# Nanobody variants against an acyl-CoA thioester hydrolase

The target was an acyl-CoA thioester hydrolase, an enzyme that cleaves acyl-CoA into a free acid and coenzyme A. The site covered a strand near the start of the chain, the loop after it, and neighboring, largely nonpolar surface.

Target sequence: MDEDPRGEITIQALAMPADTNANGDIFGGWLVSQMDLAAGILAKKISKGRAVTVAINSMSFLRPVHVGDLISCHVKLLKIGNTSMDIAVEVWTENLATGNKSCVTKGTFIFVAIDENGKSRKIQRQE

Starting nanobody: EVQLVESGGGLVQPGGSLRLSCAASGFTFRILHEGWFRQAPGQEREFVALIRVSDGFTDYSDSARGRFTISRDNAKNTVYLQMNSLKPEDTGVYFCAAITPRGPGSLLIDIYWGQGTQVTVSS

Predicted starting complex, target first:
Amino acid sequence: MDEDPRGEITIQALAMPADTNANGDIFGGWLVSQMDLAAGILAKKISKGRAVTVAINSMSFLRPVHVGDLISCHVKLLKIGNTSMDIAVEVWTENLATGNKSCVTKGTFIFVAIDENGKSRKIQRQE
Amino acid sequence: EVQLVESGGGLVQPGGSLRLSCAASGFTFRILHEGWFRQAPGQEREFVALIRVSDGFTDYSDSARGRFTISRDNAKNTVYLQMNSLKPEDTGVYFCAAITPRGPGSLLIDIYWGQGTQVTVSS
């Protein structure tokens, strides 16, 4: 059984020049936005409704991302509370030319389930 | 049924020019990005140029910048690489790549590669 310890792959994107700094390295902000989107998808799935990011913890930028790298965002649930979800996100790159892969960024994203008025909402678990 | 077909390679003298084409066919989903990569004998494949289809944004490797231009005819699903001021170190097989969504609304992607076209820069 080959469960991916990094979690479910949720987003893949090609790193593009518009997302680079002056040295041609991908901005960390762009990476964080991809991670937030990926974690949000899992949060919506778990809570069966709207969820919002309330905190980002333990963010580590381990390696640069270069233009042309394929990024993959892996997400997994770490902890679920009455209204909250702690979601681990790892970003991995693949160099399309060589096939080399590496983990470039990790973070923990905290989401809260919300109702249509933006108030926190209890997450329903069914067994 | 999905195909990427490169053409336009050949033998050229240093300082010369070539125009590569890559015609895409059989794609069900809109192509998001296209690019050119190259591989010389005994070396790793390397990035050359990239275009984002949605807005035409482009980028180049350091070795290509200023000499090569990537462009795209959206109506024909064809991407081009205009190569000027060619040098012997530009010799290699040039591959076209295309990136698409894996399915409708998917945030996952598939990558497709052409079979390559040979470019040789030599006296």

Numbering runs sequentially along each chain, without an antibody scheme. Initially, the binder's CDR3 lay along the target strand from Ile9 to Leu14, CDR1 and CDR2 covered the region from Leu14 to Ala18, and the framework met the target loop from Leu96 to Thr98. All structures were predicted, and every binding outcome was computed from their interfaces rather than measured.

Each design was made from, and compared with, the best one so far, called the working design.

## CDR3 along the target strand

The first design combined L107S and I109A. The binder's Leu107 had rested against target Ile11 and shared a backbone-to-backbone hydrogen bond with Gln12. Its Ile109 had contacted target Gln12 and Leu70, with another backbone hydrogen bond to Gln12. Predicted affinity was far lower, and the nanobody could not be placed reliably. Losing nonpolar bulk may have loosened the loop, though neither mutation could be blamed alone.

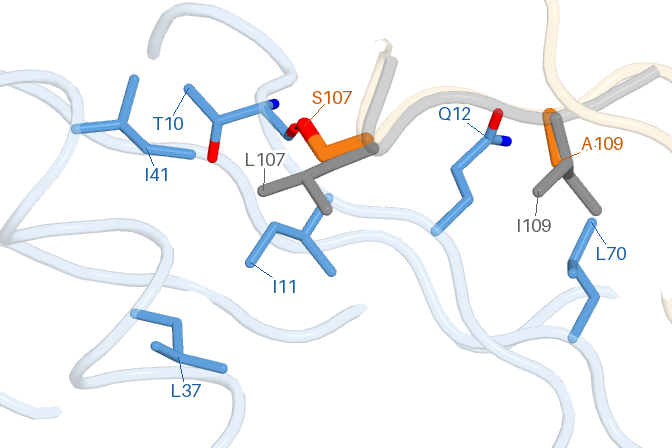
L107S and I109A, with old side chains in gray, new ones in orange, and target residues including Ile11, Gln12 and Leu70 in blue. These views use one predicted model apiece and draw its polar contacts as dashes; the text follows the consensus of the predictions, so the two can differ.

L108H changed the binder leucine that lay across target Ile9, Thr10, Ile11 and Gln12. It was predicted to destabilize the complex severely. No dependable binding geometry emerged, but a rigid, polar imidazole plausibly suited this stretch less well than an aliphatic side chain.

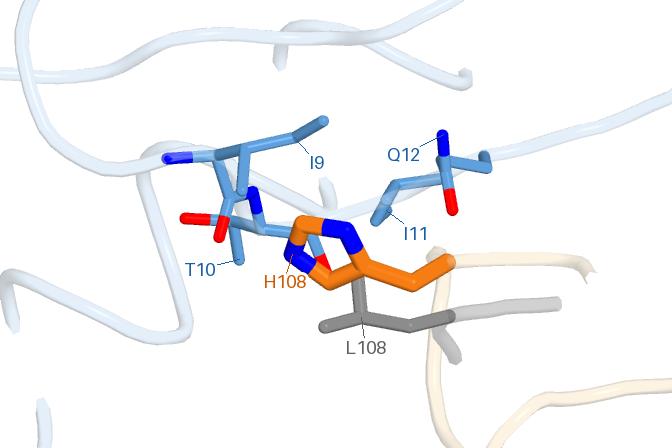
L108H laid onto the earlier design's pose, beside target Ile9, Thr10, Ile11 and Gln12.

Farther along CDR3, I111V removed one carbon from a side chain that sat against target Leu96. Predicted affinity was higher, and this became the working design. Valine only grazed Leu96, so the contacts did not explain the gain.

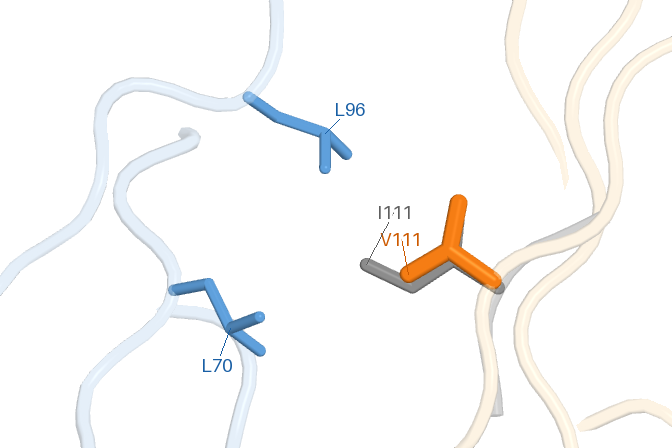
I111V with target Leu70 and Leu96.

## CDR1 and CDR2 around target Met16

F57A and D59S came together in CDR2. In the working design's model, binder Phe57 contacted target Met16, and binder Asp59 contacted target Val67. The pair was predicted to stabilize the complex, and both mutations were carried forward. Ala57 scarcely reached Met16, while Ser59 just brushed target Pro17 and Val67. Removing a bulky ring or a charge beside nonpolar surface may have eased the fit, but their contributions were not separated.

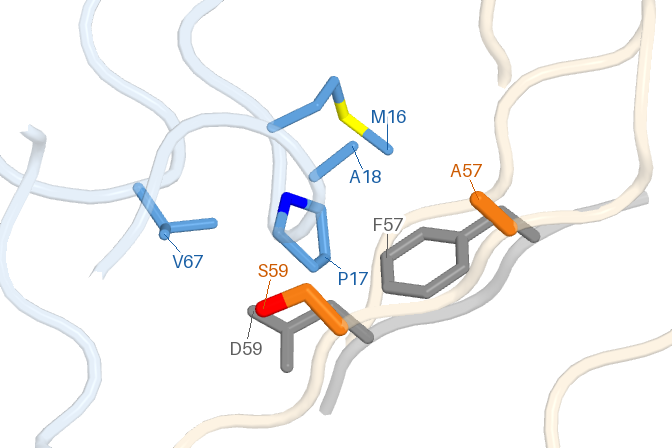
F57A and D59S near target Met16, Pro17, Ala18 and Val67.

In CDR1, H33I replaced a histidine nestled against target Leu14 and Met16. Predicted affinity was lower, so histidine stayed. Isoleucine reached the same two residues, leaving no obvious lost contact. Perhaps the flat ring fitted this space better than a branched side chain, even a more hydrophobic one.

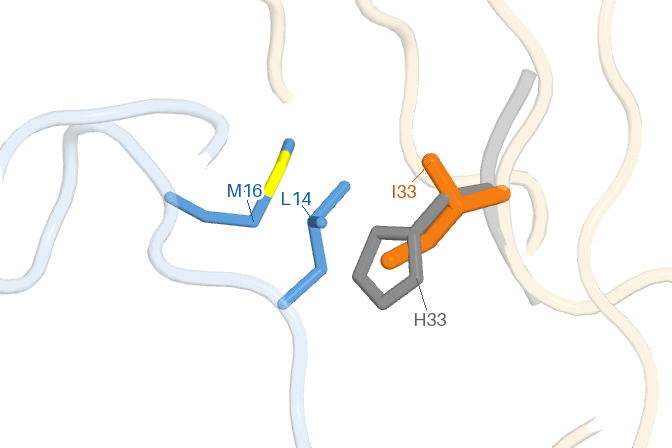
H33I beside target Leu14 and Met16.

R52V altered a CDR2 arginine that made only glancing contact with target Met16. The design had far lower predicted affinity. Valine's contact with Met16 was similarly faint, which left the size of the drop unexplained. One possibility was that a short, β-branched, nonpolar residue disturbed the shape or solvation of CDR2.

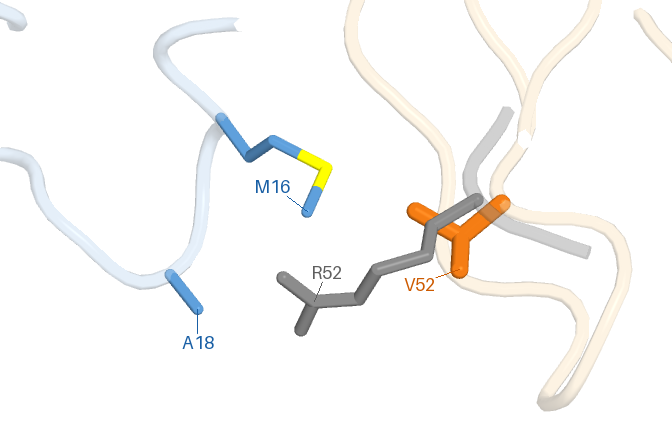
R52V with target Met16 and Ala18.

## CDR3 around target Gln12

I109L moved the branch point of the binder side chain lying against target Gln12 and Leu70, at a position that also made a backbone hydrogen bond to Gln12. Predicted affinity was higher, and the mutation joined the working design. Leu109 kept both interactions with Gln12 and contacted target Ala13 in place of Leu70. Binder Val111, which had settled against target Leu96 in the preceding working design, lost that contact. Leucine's shape may have seated the loop better along the strand.

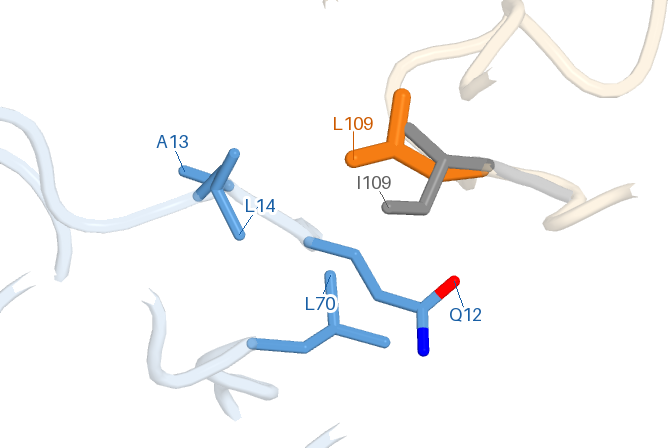
I109L among target Gln12, Ala13, Leu14 and Leu70.

The next design paired L107P with L108G. Between them, these binder leucines had covered target Ile9 through Gln12, with the backbone of Leu107 bonded to that of Gln12. The combination was predicted to destabilize the complex greatly, and gave no trustworthy pose. Proline lacks an amide hydrogen and restricts the backbone, while glycine removes the side chain and adds flexibility. Either could have disrupted pairing with the strand.

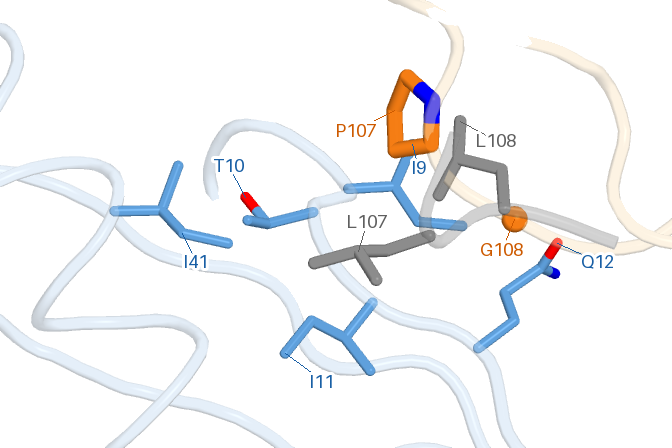
L107P and L108G laid onto the earlier design's pose, with target Ile9 through Gln12 and Ile41.

L107N put a polar amide in place of the binder leucine that touched target Ile11 and hydrogen-bonded to Gln12. Predicted affinity was essentially unchanged, and the working design kept leucine. Asparagine preserved both the Ile11 contact and the bond between backbones, suggesting that this position did not require a hydrophobic side chain.

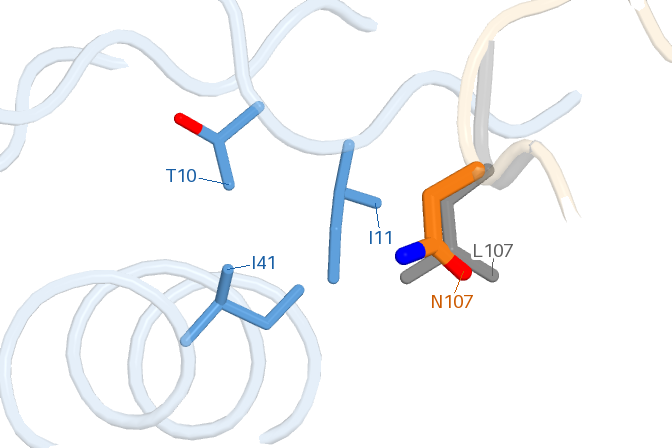
L107N beside target Thr10, Ile11 and Ile41.

## CDR2 beside target Pro17

S59N enlarged the binder serine, which by then rested on target Pro17. The mutation was predicted neither to stabilize nor to destabilize the complex appreciably, and was not kept. Asparagine reached target Val67 as well as Pro17, but a polar amide probably gained little from that nonpolar neighbor.

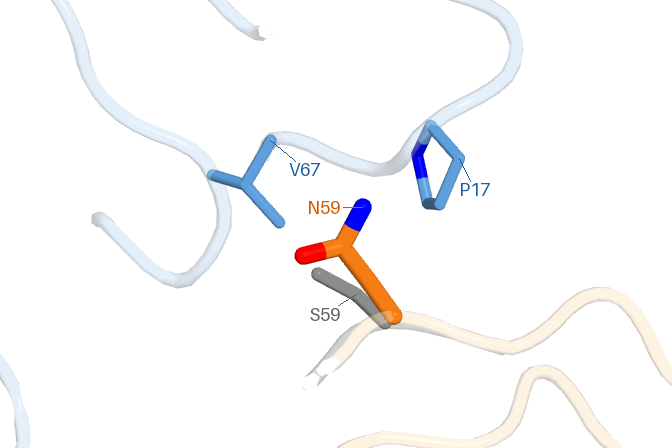
S59N with target Pro17 and Val67.

T58A was then combined with S59D, which restored the starting aspartate. Binder Thr58 had only skimmed target Pro17, whereas Ser59 lay against it. Predicted affinity stayed about level, and neither mutation was adopted. Ala58 remained at the fringe of Pro17, and Asp59 contacted Pro17 and Val67. Unless the two mutations offset each other, aspartate was tolerated here, which weakened charge removal as an explanation for the earlier gain from F57A with D59S.

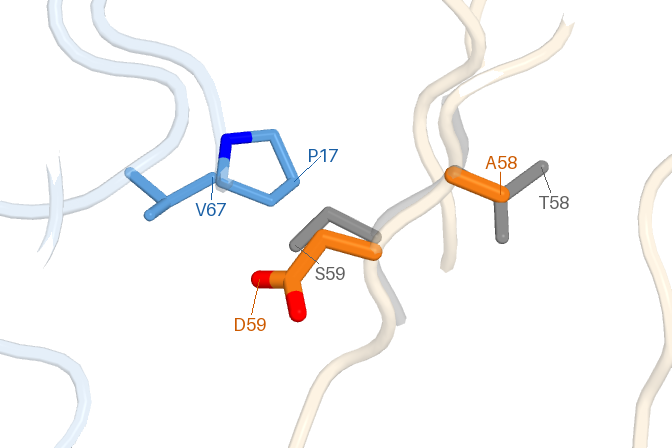
T58A and S59D near target Pro17 and Val67.

## CDR1 and CDR3 over target Ile11 and Leu14

Another design joined H33I to L107G. Binder His33 had contacted target Leu14 and Met16, while Leu107 had touched target Ile11 and bonded to the Gln12 backbone. The pair was predicted to destabilize the complex. Ile33 retained both neighbors and Gly107 kept the hydrogen bond, but neither Gly107 nor binder Leu108 now lay against Ile11. Since H33I alone had already lowered predicted affinity, the cost of glycine, if any, was unclear.

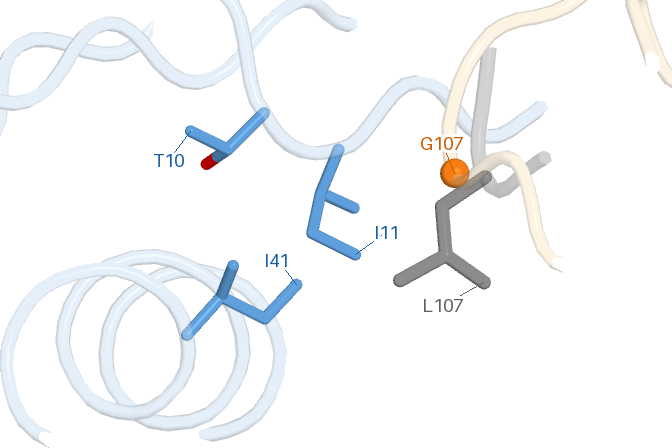
L107G with target Thr10, Ile11 and Ile41.

L107G also appeared with I99N, changing both the leucine at target Ile11 and Gln12 and a CDR3 isoleucine that leaned on target Leu14. Predicted affinity was far lower. Asn99 hardly reached Leu14, and binder positions 107 and 108 again lost Ile11 while the backbone bond survived. The larger drop suggested a role for nonpolar contact at position 99, although I99N was never tried alone.

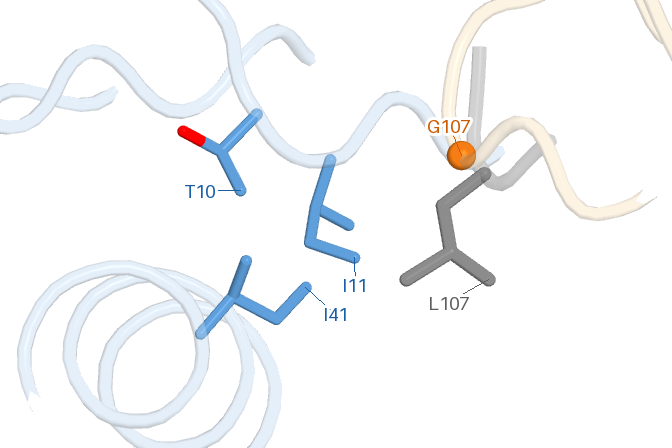
L107G, from the design that included I99N, beside target Thr10, Ile11 and Ile41.

I99L exchanged that same isoleucine against target Leu14 for its isomer. There was little change in predicted affinity, so isoleucine remained. Leu99 held on to Leu14 and added target Leu96, while binder His33 lost its contact with target Met16. These shifts may have balanced out, with either aliphatic residue covering Leu14 adequately.

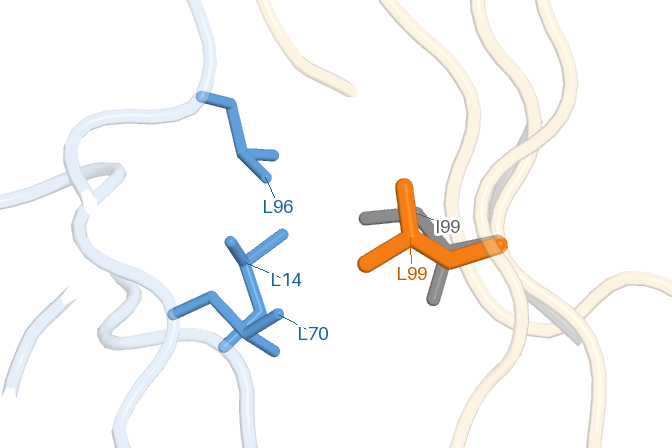
I99L among target Leu14, Leu70 and Leu96.

## The target loop at Met16 and Pro17

R52L replaced the CDR2 arginine, which in this working design lay against target Met16. Predicted affinity came out lower. Leucine made only marginal contact with Met16. As with valine earlier, a branched hydrocarbon may have lacked the reach or the polar end that suited this position.

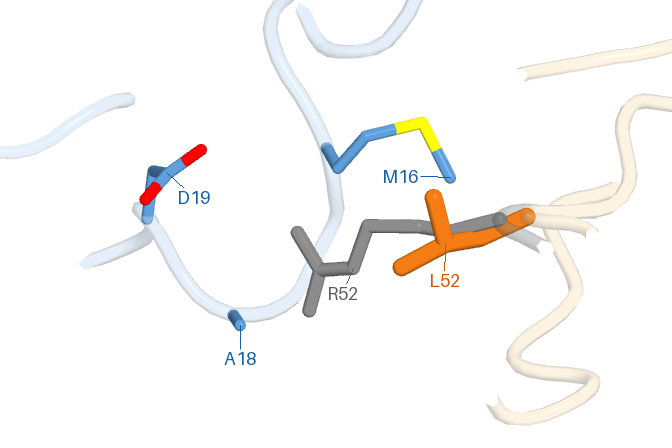
R52L near target Met16, Ala18 and Asp19.

R52Q substituted a neutral amide for the same arginine beside target Met16. Predicted affinity was comparable, and arginine was retained. Glutamine maintained the Met16 contact, so positive charge appeared dispensable. Taken with valine and leucine, this pointed to a preference for a flexible stem ending in a polar group.

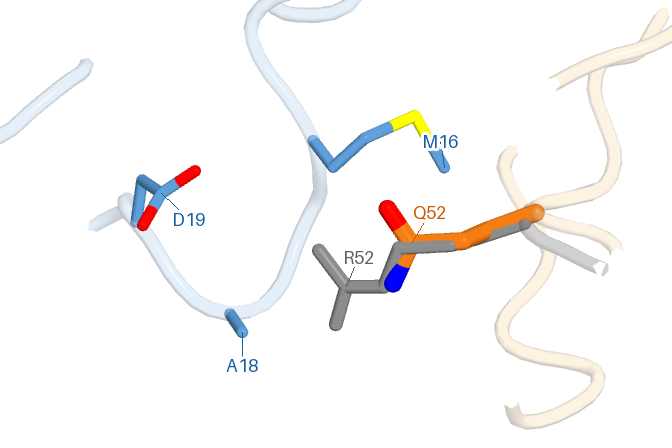
R52Q near target Met16, Ala18 and Asp19.

H33L and S59I were made together, changing the binder histidine at target Leu14 and Met16 and the serine at target Pro17. They were predicted to destabilize the complex strongly. Leu33 kept both neighbors, and Ile59 spread over Met16, Pro17 and Val67, so lost contacts were not an evident cause. Removing the histidine ring or crowding the target loop could have contributed, but the design did not distinguish them.

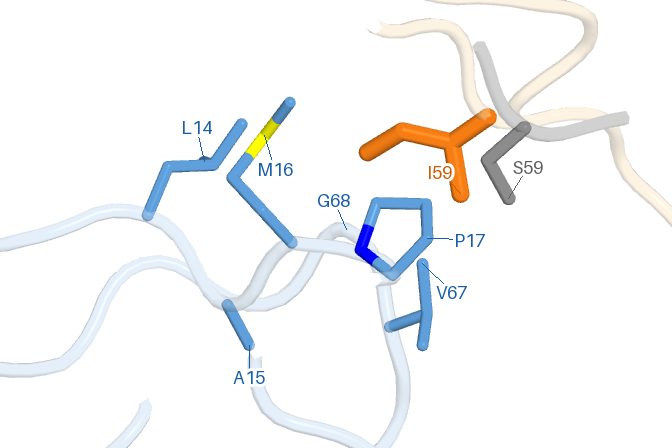
S59I with target residues including Met16, Pro17 and Val67.

## The whole interface

The best design overall carried F57A, D59S, I109L and I111V, and its predicted affinity was far higher than that of the start.

Final nanobody: EVQLVESGGGLVQPGGSLRLSCAASGFTFRILHEGWFRQAPGQEREFVALIRVSDGATSYSDSARGRFTISRDNAKNTVYLQMNSLKPEDTGVYFCAAITPRGPGSLLLDVYWGQGTQVTVSS

Its interface was modelled with confidence. Alongside the backbone bonds from Leu107 and Leu109, binder Arg102 also hydrogen-bonded to target Gln12. Framework residues Phe37, Glu44, Arg45 and Trp113 covered target Leu96 through Thr98. Neither they nor Arg102 were varied.

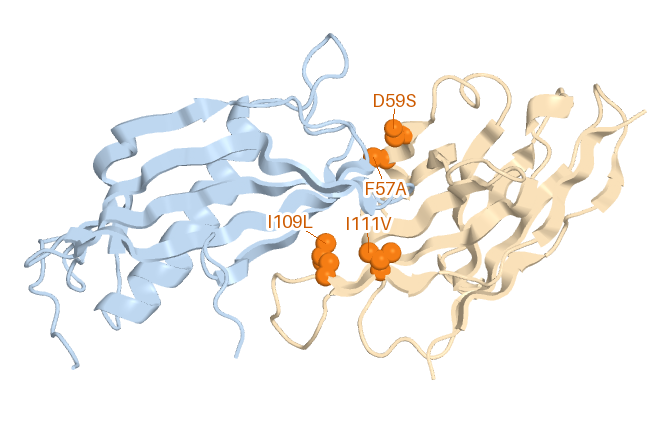
The final complex, with the target in pale blue, the binder in pale orange, and side chains that differ from the start as orange spheres.

For this target, the predictions favored a CDR3 whose backbone paired with target Gln12, with leucine at binder positions 108 and 109. Position 107 accepted leucine or asparagine, position 99 accepted isoleucine or leucine against target Leu14, and valine was preferred to isoleucine at 111. Around target Met16 and Pro17, they favored histidine at binder position 33 and a long, polar-ended residue such as arginine or glutamine at 52. Alanine at 57 did well alongside a small polar residue at 59.

The predictions argued against histidine at 108, aliphatic replacements at 33 or 52, and the paired mutations that stripped side-chain bulk from positions 107 to 109 or made 99 polar while placing glycine at 107. Extra contacts or greater hydrophobicity alone were poor guides to higher predicted affinity.